# Designing a minibinder against the protease Prp

The target is the ribosomal processing cysteine protease Prp from a Spirochaetota bacterium, or possibly one domain of it.

Target sequence: MITIIVQGIDVTNNHFSLSGSVFAVSITGHSGQASKGNDIVCAGVSALSQSVALALEYYEIAHSISQQEGLLEFSVNLDSLHDDKKIRCESLVSVFILGINEIRKQYPEFVRVSIKE

Starting binder, 77 residues: SERLRRRLAFLRWLLRAFQDDARDLERMIERAEAELDPDDEADRRDLRFLRAMHEFTQIAIAVVEERIREVERRIAQ

Folding the sequences together gives this model.
Amino acid sequence: MITIIVQGIDVTNNHFSLSGSVFAVSITGHSGQASKGNDIVCAGVSALSQSVALALEYYEIAHSISQQEGLLEFSVNLDSLHDDKKIRCESLVSVFILGINEIRKQYPEFVRVSIKE
Amino acid sequence: SERLRRRLAFLRWLLRAFQDDARDLERMIERAEAELDPDDEADRRDLRFLRAMHEFTQIAIAVVEERIREVERRIAQ
């Protein structure tokens, strides 16, 4: 089971946007664990989350990126972003959430997504 | 810089992570192709997904490699 906790998004009218002071993502779960379905989902989540982390680093949007065995976390201080970086951040977040939701649709028993306020 | 060196260390870790993912995907694709039942929707779905992720990962490796070169140039100045 891969658990993804997202903070700092607001979803209204099939549209989502950044809200509050912090956008944060925490991704936990065992990559390379036994079951075939789990391995496949791990590969998809890994590629997507690592690519978003790369983009946040590239555009100098990330406040922090932390990685350990079985854990990837990244955050953005929304109050410190200029308008252009905020628009970029919203686009990257949108791609991440849409990609995660597509994975969850295909493999619902292997991914849990929780949105914190 | 210290900031540029931290970014370079992160990018090098990320490159290795993508490269490890690519190797894992290659093994998973090889197994999925060998075990494919062409009449099984789940087998076809899984193989399509794995192939897409492998292609994406190869692109990401190229992007990270270019970013590393850019940061290395900035450090050399």

The site on the target is largely helical, running from Asp39 and Ile40 past Gly44, Ala47 and Gln50 to Leu54 and Glu57. Strand residues Ile65 and Gln67 and loop residues Glu60, His63 and Tyr107 also contribute. The binder meets this surface with two helices.

Each round makes one or more swaps in the binder and is compared with the baseline, the best design so far. All structures and binding effects here are predictions, so they may be mistaken.

## Round 1: A17I

Binder Ala17, in helix 1, only grazes target Gln50. With isoleucine there, predicted affinity is lower and the swap is dropped. No reliable pose emerges, so the idea that a branched side chain crowds this spot remains a guess.

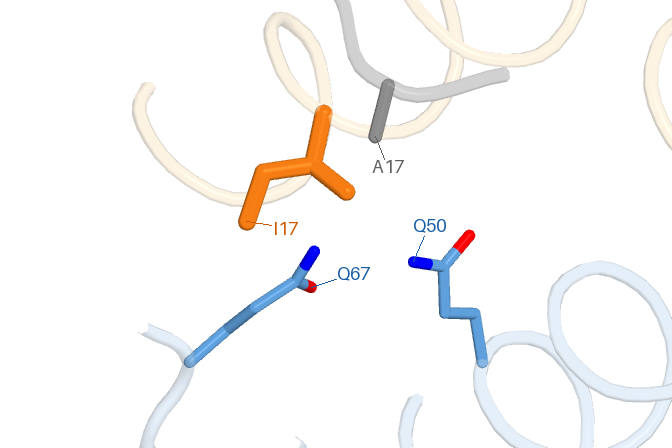
A17I near target Gln50 and Gln67, with the old side chain gray, the new one orange and target residues blue. Dashes in these pictures mark polar contacts in a single prediction; a bond that most other predictions lack is treated as absent in the text.

## Round 2: V64A

Binder Val64, in helix 2, rests against target Leu54. The alanine variant comes out ahead in the prediction and becomes the baseline.

Ala64 still touches target Leu54. Binder Phe10, Trp13 and Leu14 gain contact with target His63, Ile65 and Ala53, respectively. Meanwhile, binder Asp21 loses its hydrogen bond to target Gln50, and binder Leu25 leaves target Ala43. The smaller side chain may let this end of the binder settle closer.

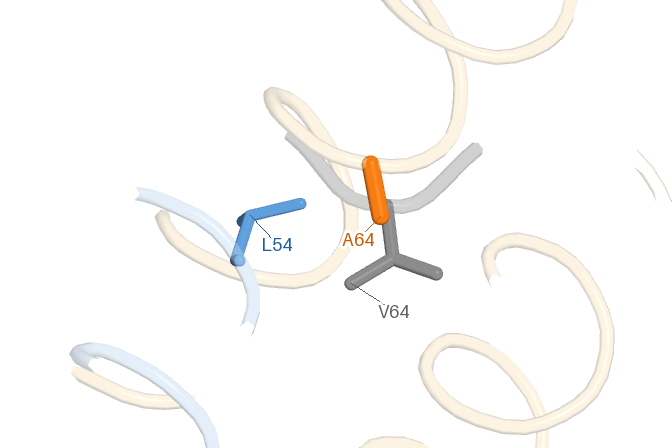
V64A beside target Leu54.

## Round 3: L11Y+R45E

Binder Leu11, in helix 1, lies against target Glu57. In helix 2, binder Arg45 hydrogen-bonds to the backbone of target Gln106 and leans on target Tyr107.

Predicted affinity is far lower, and neither swap is kept. The pose is uncertain. Glutamate cannot donate arginine's hydrogen bond and tyrosine may be too bulky, but their effects cannot be separated.

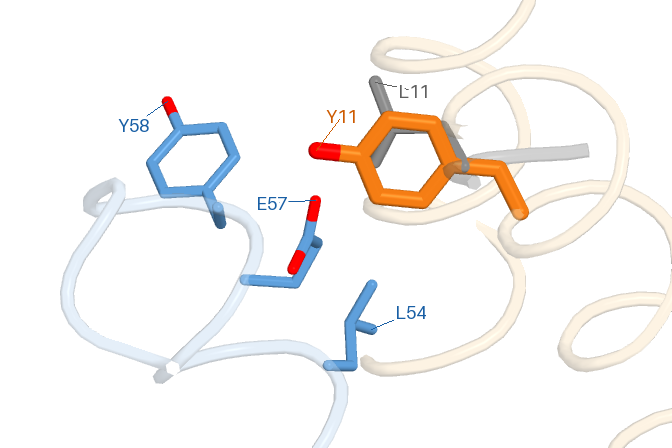
L11Y with target Leu54, Glu57 and Tyr58.

## Round 4: D46N+F56Y+A60I

These swaps all fall in helix 2. Binder Asp46 touches target Ile40 and hydrogen-bonds to target Tyr107, binder Phe56 covers target Ala47 and Ser51, and binder Ala60 just reaches target Ser51 and Leu54.

The variant falls far behind in the prediction and is discarded. Without a dependable pose, a buried tyrosine hydroxyl, an awkward isoleucine and the lost charge all remain possible causes.

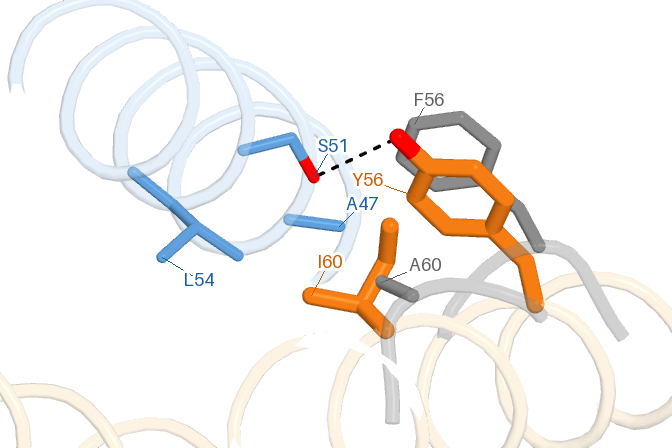
F56Y and A60I facing target Ala47, Ser51 and Leu54.

## Round 5: W13R+L14F+D21R

Along helix 1, binder Trp13 lies on target Ile65 and Gln67, binder Leu14 meets target Gln50, Ala53 and Leu54, and binder Asp21 hydrogen-bonds to target Ser46. Predicted affinity ends up far lower, so the baseline stands.

Binder Phe14 keeps the leucine's partners, and binder Arg21 keeps the hydrogen bond while adding contact with target Ala43. Binder Arg13, however, finds no stable partner, and packing around binder positions 7 to 11 thins. Losing the tryptophan's broad ring is a plausible cause, though it is not tested alone.

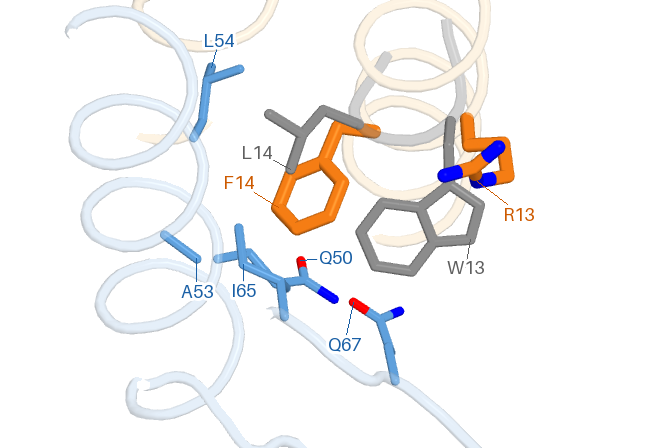
L14F and W13R with target Gln50, Ala53, Leu54, Ile65 and Gln67.

## Round 6: F10L

The ring of binder Phe10, in helix 1, touches target Glu57, His63 and Ile65. Leucine comes out far behind in the prediction and is not adopted.

Binder Leu10 misses target His63, and binder Leu14 slips off target Gln50 and Ala53, although binder Leu25 regains target Ala43. In this baseline, the ring may help seat the helix.

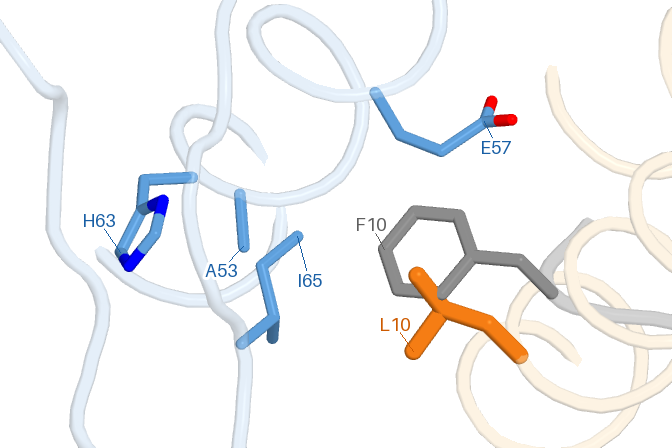
F10L among target Ala53, Glu57, His63 and Ile65.

## Round 7: L11N

Binder Leu11 rests on target Glu57. With asparagine in its place, predicted affinity is far lower, and leucine stays.

Binder Asn11 forms a hydrogen bond to that glutamate, and binder Leu25 picks up target Ala43. A new hydrogen bond need not be a net gain, because both partners must give up water. Asparagine also offers less nonpolar surface and is a poorer helix former, which may explain the loss.

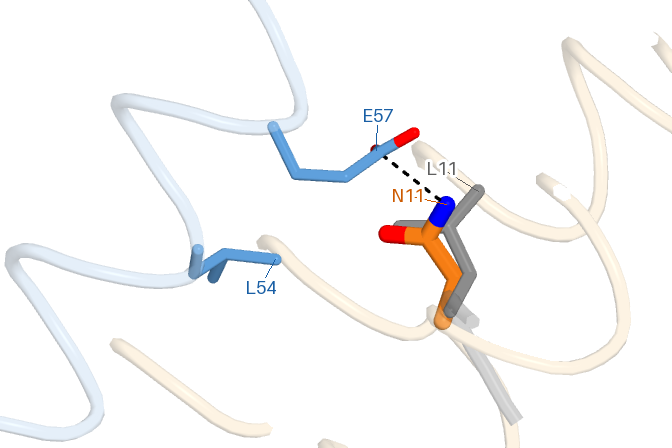
L11N next to target Leu54 and Glu57.

## Round 8: L14K+L50D

Binder Leu14 sits against target Gln50, Ala53 and Leu54, while binder Leu50, in helix 2, contacts target Ile40. The pair comes out behind in the prediction and is set aside.

The binder takes a different pose, in which its Lys14 has no lasting contact and its Asp50 forms a salt bridge with target Arg104. Charges at these nonpolar contacts probably disfavor the original arrangement.

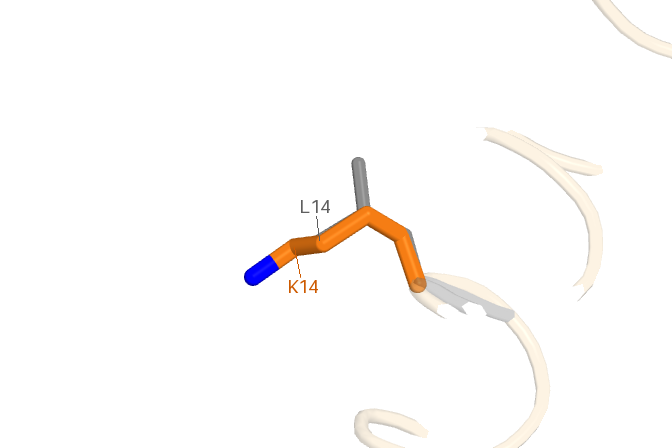
L14K with the old binder overlaid on the new pose, and no target residue near enough to draw.

## Round 9: R31E+M53V

Binder Arg31, in helix 1, has no consistent target contact, and binder Met53, in helix 2, lies over target Gly44. Predicted affinity is higher, and both swaps enter the baseline.

Binder Val53 still covers the glycine, and binder Glu31 stays clear of the target. Binder Phe18 loses target Ser51 and Leu54, and binder Met28 loses target Ala43, so the contacts do not explain the gain. A compact valine may suit the flat surface at the glycine, but the charge reversal could also contribute.

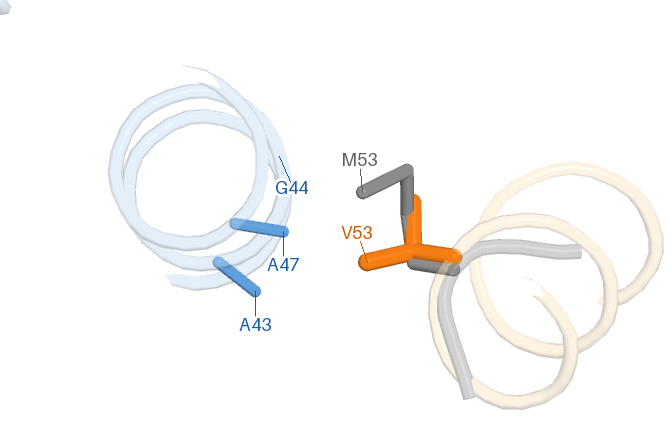
M53V opposite target Ala43, Gly44 and Ala47.

## Round 10: F10L

This swap returns on the updated baseline, where binder Phe10 still touches target Glu57, His63 and Ile65. Predicted affinity is about the same, and phenylalanine is retained.

Binder Leu10 now contacts only target Glu57, yet the penalty of round 6 is absent. The contacts leave this unexplained, and the ring's value may depend on the rest of the binder.

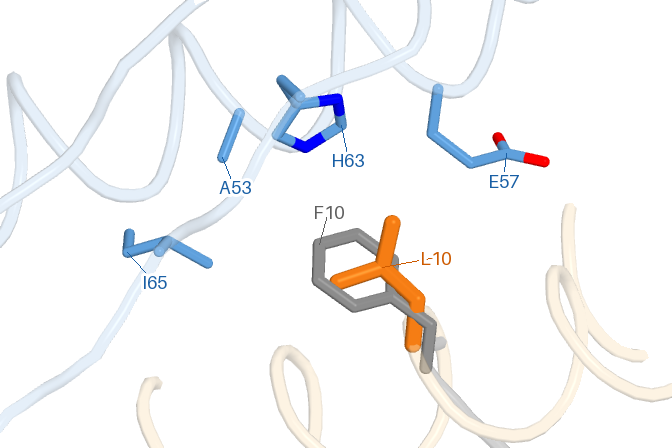
F10L on the updated baseline, with target Ala53, Glu57, His63 and Ile65.

## Round 11: R7Q+D46M+A64I

Binder Arg7, in helix 1, forms salt bridges with target Glu57 and Glu60 and hydrogen-bonds to the former's backbone. Binder Asp46 contacts target Ile40 and Tyr107, and binder Ala64 touches target Leu54. The prediction puts this variant far behind, leaving the baseline unchanged.

Binder Gln7 hardly reaches the glutamates, and binder Met46 keeps target Ile40 but loses the hydrogen bond to target Tyr107. Binder Ile64 still meets target Leu54, while binder Phe10, Leu11 and Trp13 all shed contacts. Lost polar bonds and added bulk could each be responsible.

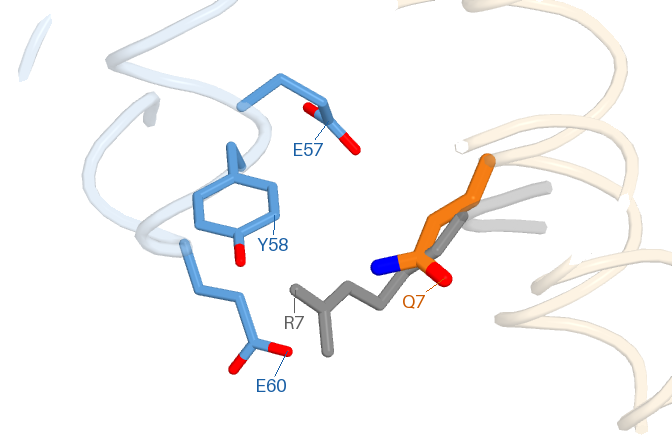
R7Q near target Glu57, Tyr58 and Glu60.

## Round 12: V53M+A64V

These swaps restore the starting residues where binder Val53 covers target Gly44 and binder Ala64 meets target Leu54. Predicted affinity is far lower, so both are rejected.

The larger side chains keep those partners, but binder Leu14 loses target Ala53, and binder Glu35 loses a salt bridge to target Lys36. Binder Glu31 is still present, which suggests that the earlier gains owe much to smaller residues at one or both positions.

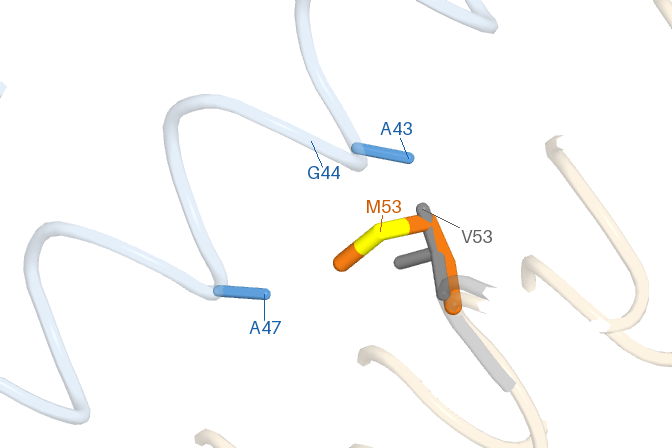
V53M over target Ala43, Gly44 and Ala47.

## Round 13: E30A

Binder Glu30, in helix 1, makes no sustained contact with the target. Alanine comes out level in the prediction and is not carried forward. It has no steady partner either, as expected for a position outside the interface.

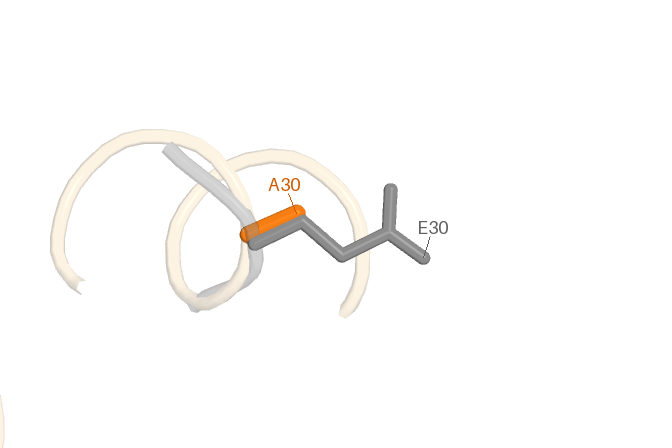
E30A, with no target residue close enough to show.

## Round 14: R7V+F18S

Binder Arg7 pairs with target Glu57 and Glu60, and binder Phe18, further along helix 1, lies against target Gln50. Predicted affinity is far lower, and the baseline holds.

Binder Val7 and Ser18 only brush target Glu57 and Gln50, respectively. Binder Val53 gains target Ala43, but binder Phe10, Leu11 and Trp13 lose the same contacts as in round 11. Both rounds remove the arginine, suggesting that it anchors this end of the helix, although neither isolates it.

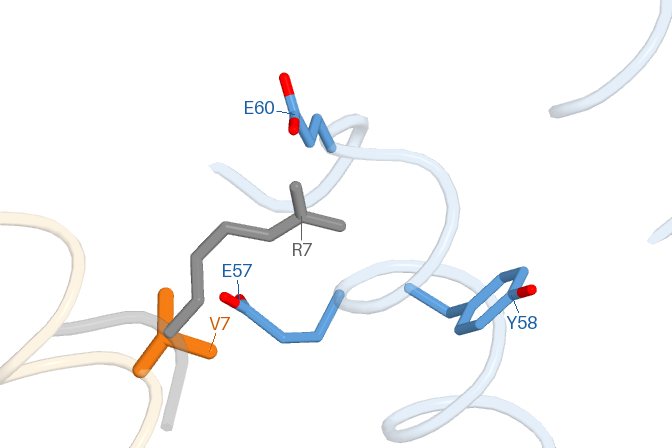
R7V beside target Glu57, Tyr58 and Glu60.

## Round 15: F18Y+F49W+F56Y

Binder Phe18 touches target Gln50. In helix 2, binder Phe49 nestles among target Ile40, Gly44, Ile103 and Tyr107, and binder Phe56 covers target Ala47 and Ser51.

The variant lands far behind in the prediction and is dropped. No trustworthy pose is found. Larger, more polar rings may not fit, and F56Y also appears in round 4, but no single swap can be blamed.

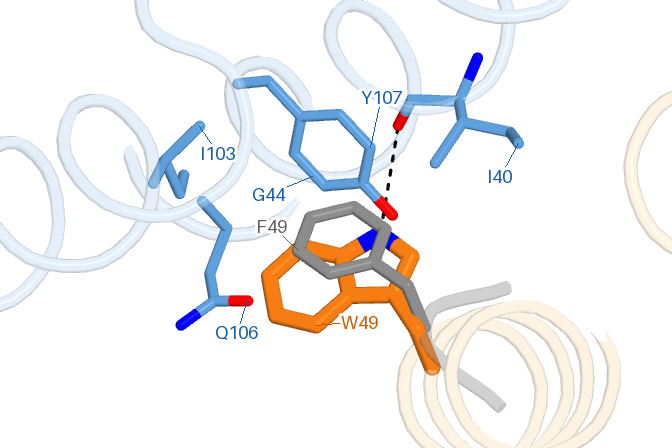
F49W amid target Ile40, Gly44, Ile103, Gln106 and Tyr107.

## Round 16: D21V+A52G+A60M

Binder Asp21 hydrogen-bonds to target Ser46. Binder Ala52, in helix 2, has no regular partner, and binder Ala60 skims target Ser51 and Leu54. Together the swaps give higher predicted affinity, and all are kept.

Binder Val21 gives up the hydrogen bond and lightly touches target Ala43, Ser46, Ala47 and Gln50, while binder Gly52 remains out of contact. Binder Met60 now packs against target Ser51, as does binder Phe18. Binder Ala17 settles onto target Gln50, which also hydrogen-bonds with binder Phe18 through a backbone atom. Flexible methionine may fill spare room, and valine may be easier to bury than aspartate, but the credit cannot be divided.

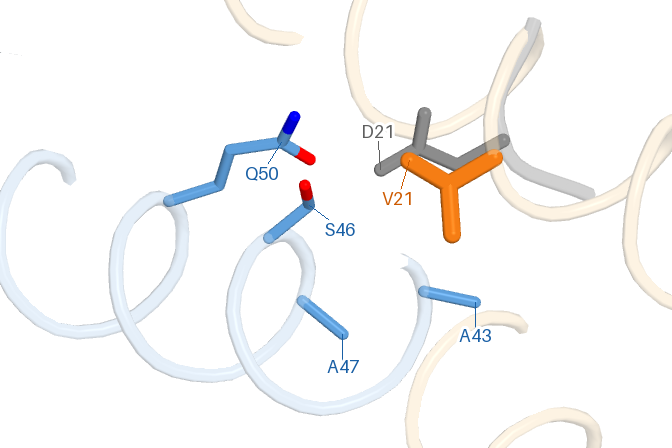
D21V facing target Ala43, Ser46, Ala47 and Gln50.

## The final design

The best design is the round 16 variant, which carries D21V+R31E+A52G+M53V+A60M+V64A. It comes out far ahead of the start in the prediction, with a confidently modelled interface.

Final sequence: SERLRRRLAFLRWLLRAFQDVARDLERMIEEAEAELDPDDEADRRDLRFLRGVHEFTQIMIAVAEERIREVERRIAQ

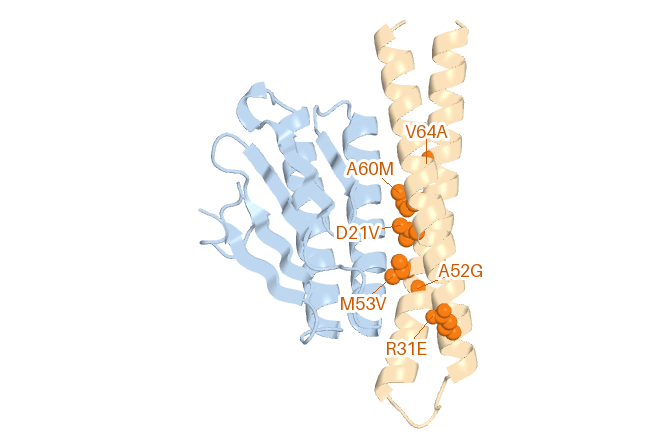
The final complex, with the target pale blue, the binder pale orange and side chains that differ from the start as orange spheres.

## What this target wants

The predictions favor a largely nonpolar binding face with polar anchors at its ends. At one end, binder Arg3, Arg7 and Arg67 pair with the acidic patch of target Glu57 and Glu60. At the other, binder Arg45 and Asp46 hydrogen-bond to target Gln106 and Tyr107, respectively.

Between them, the favored binder has leucines at 11, 14 and 50, tryptophan at 13, and phenylalanines at 18, 49 and 56. Its Phe10 matters in one background but not in another. Small residues suit binder positions 17 and 64. Binder Val21, Val53 and Met60 are supported only in combination with other swaps.

The predictions argue against extra bulk at binder positions 17 and 64, and against trading the packing of binder Leu11 for an asparagine hydrogen bond. Less certainly, since the swaps come in groups, they disfavor charges in place of the binder's leucines, enlarging its phenylalanines, and removing its Arg7.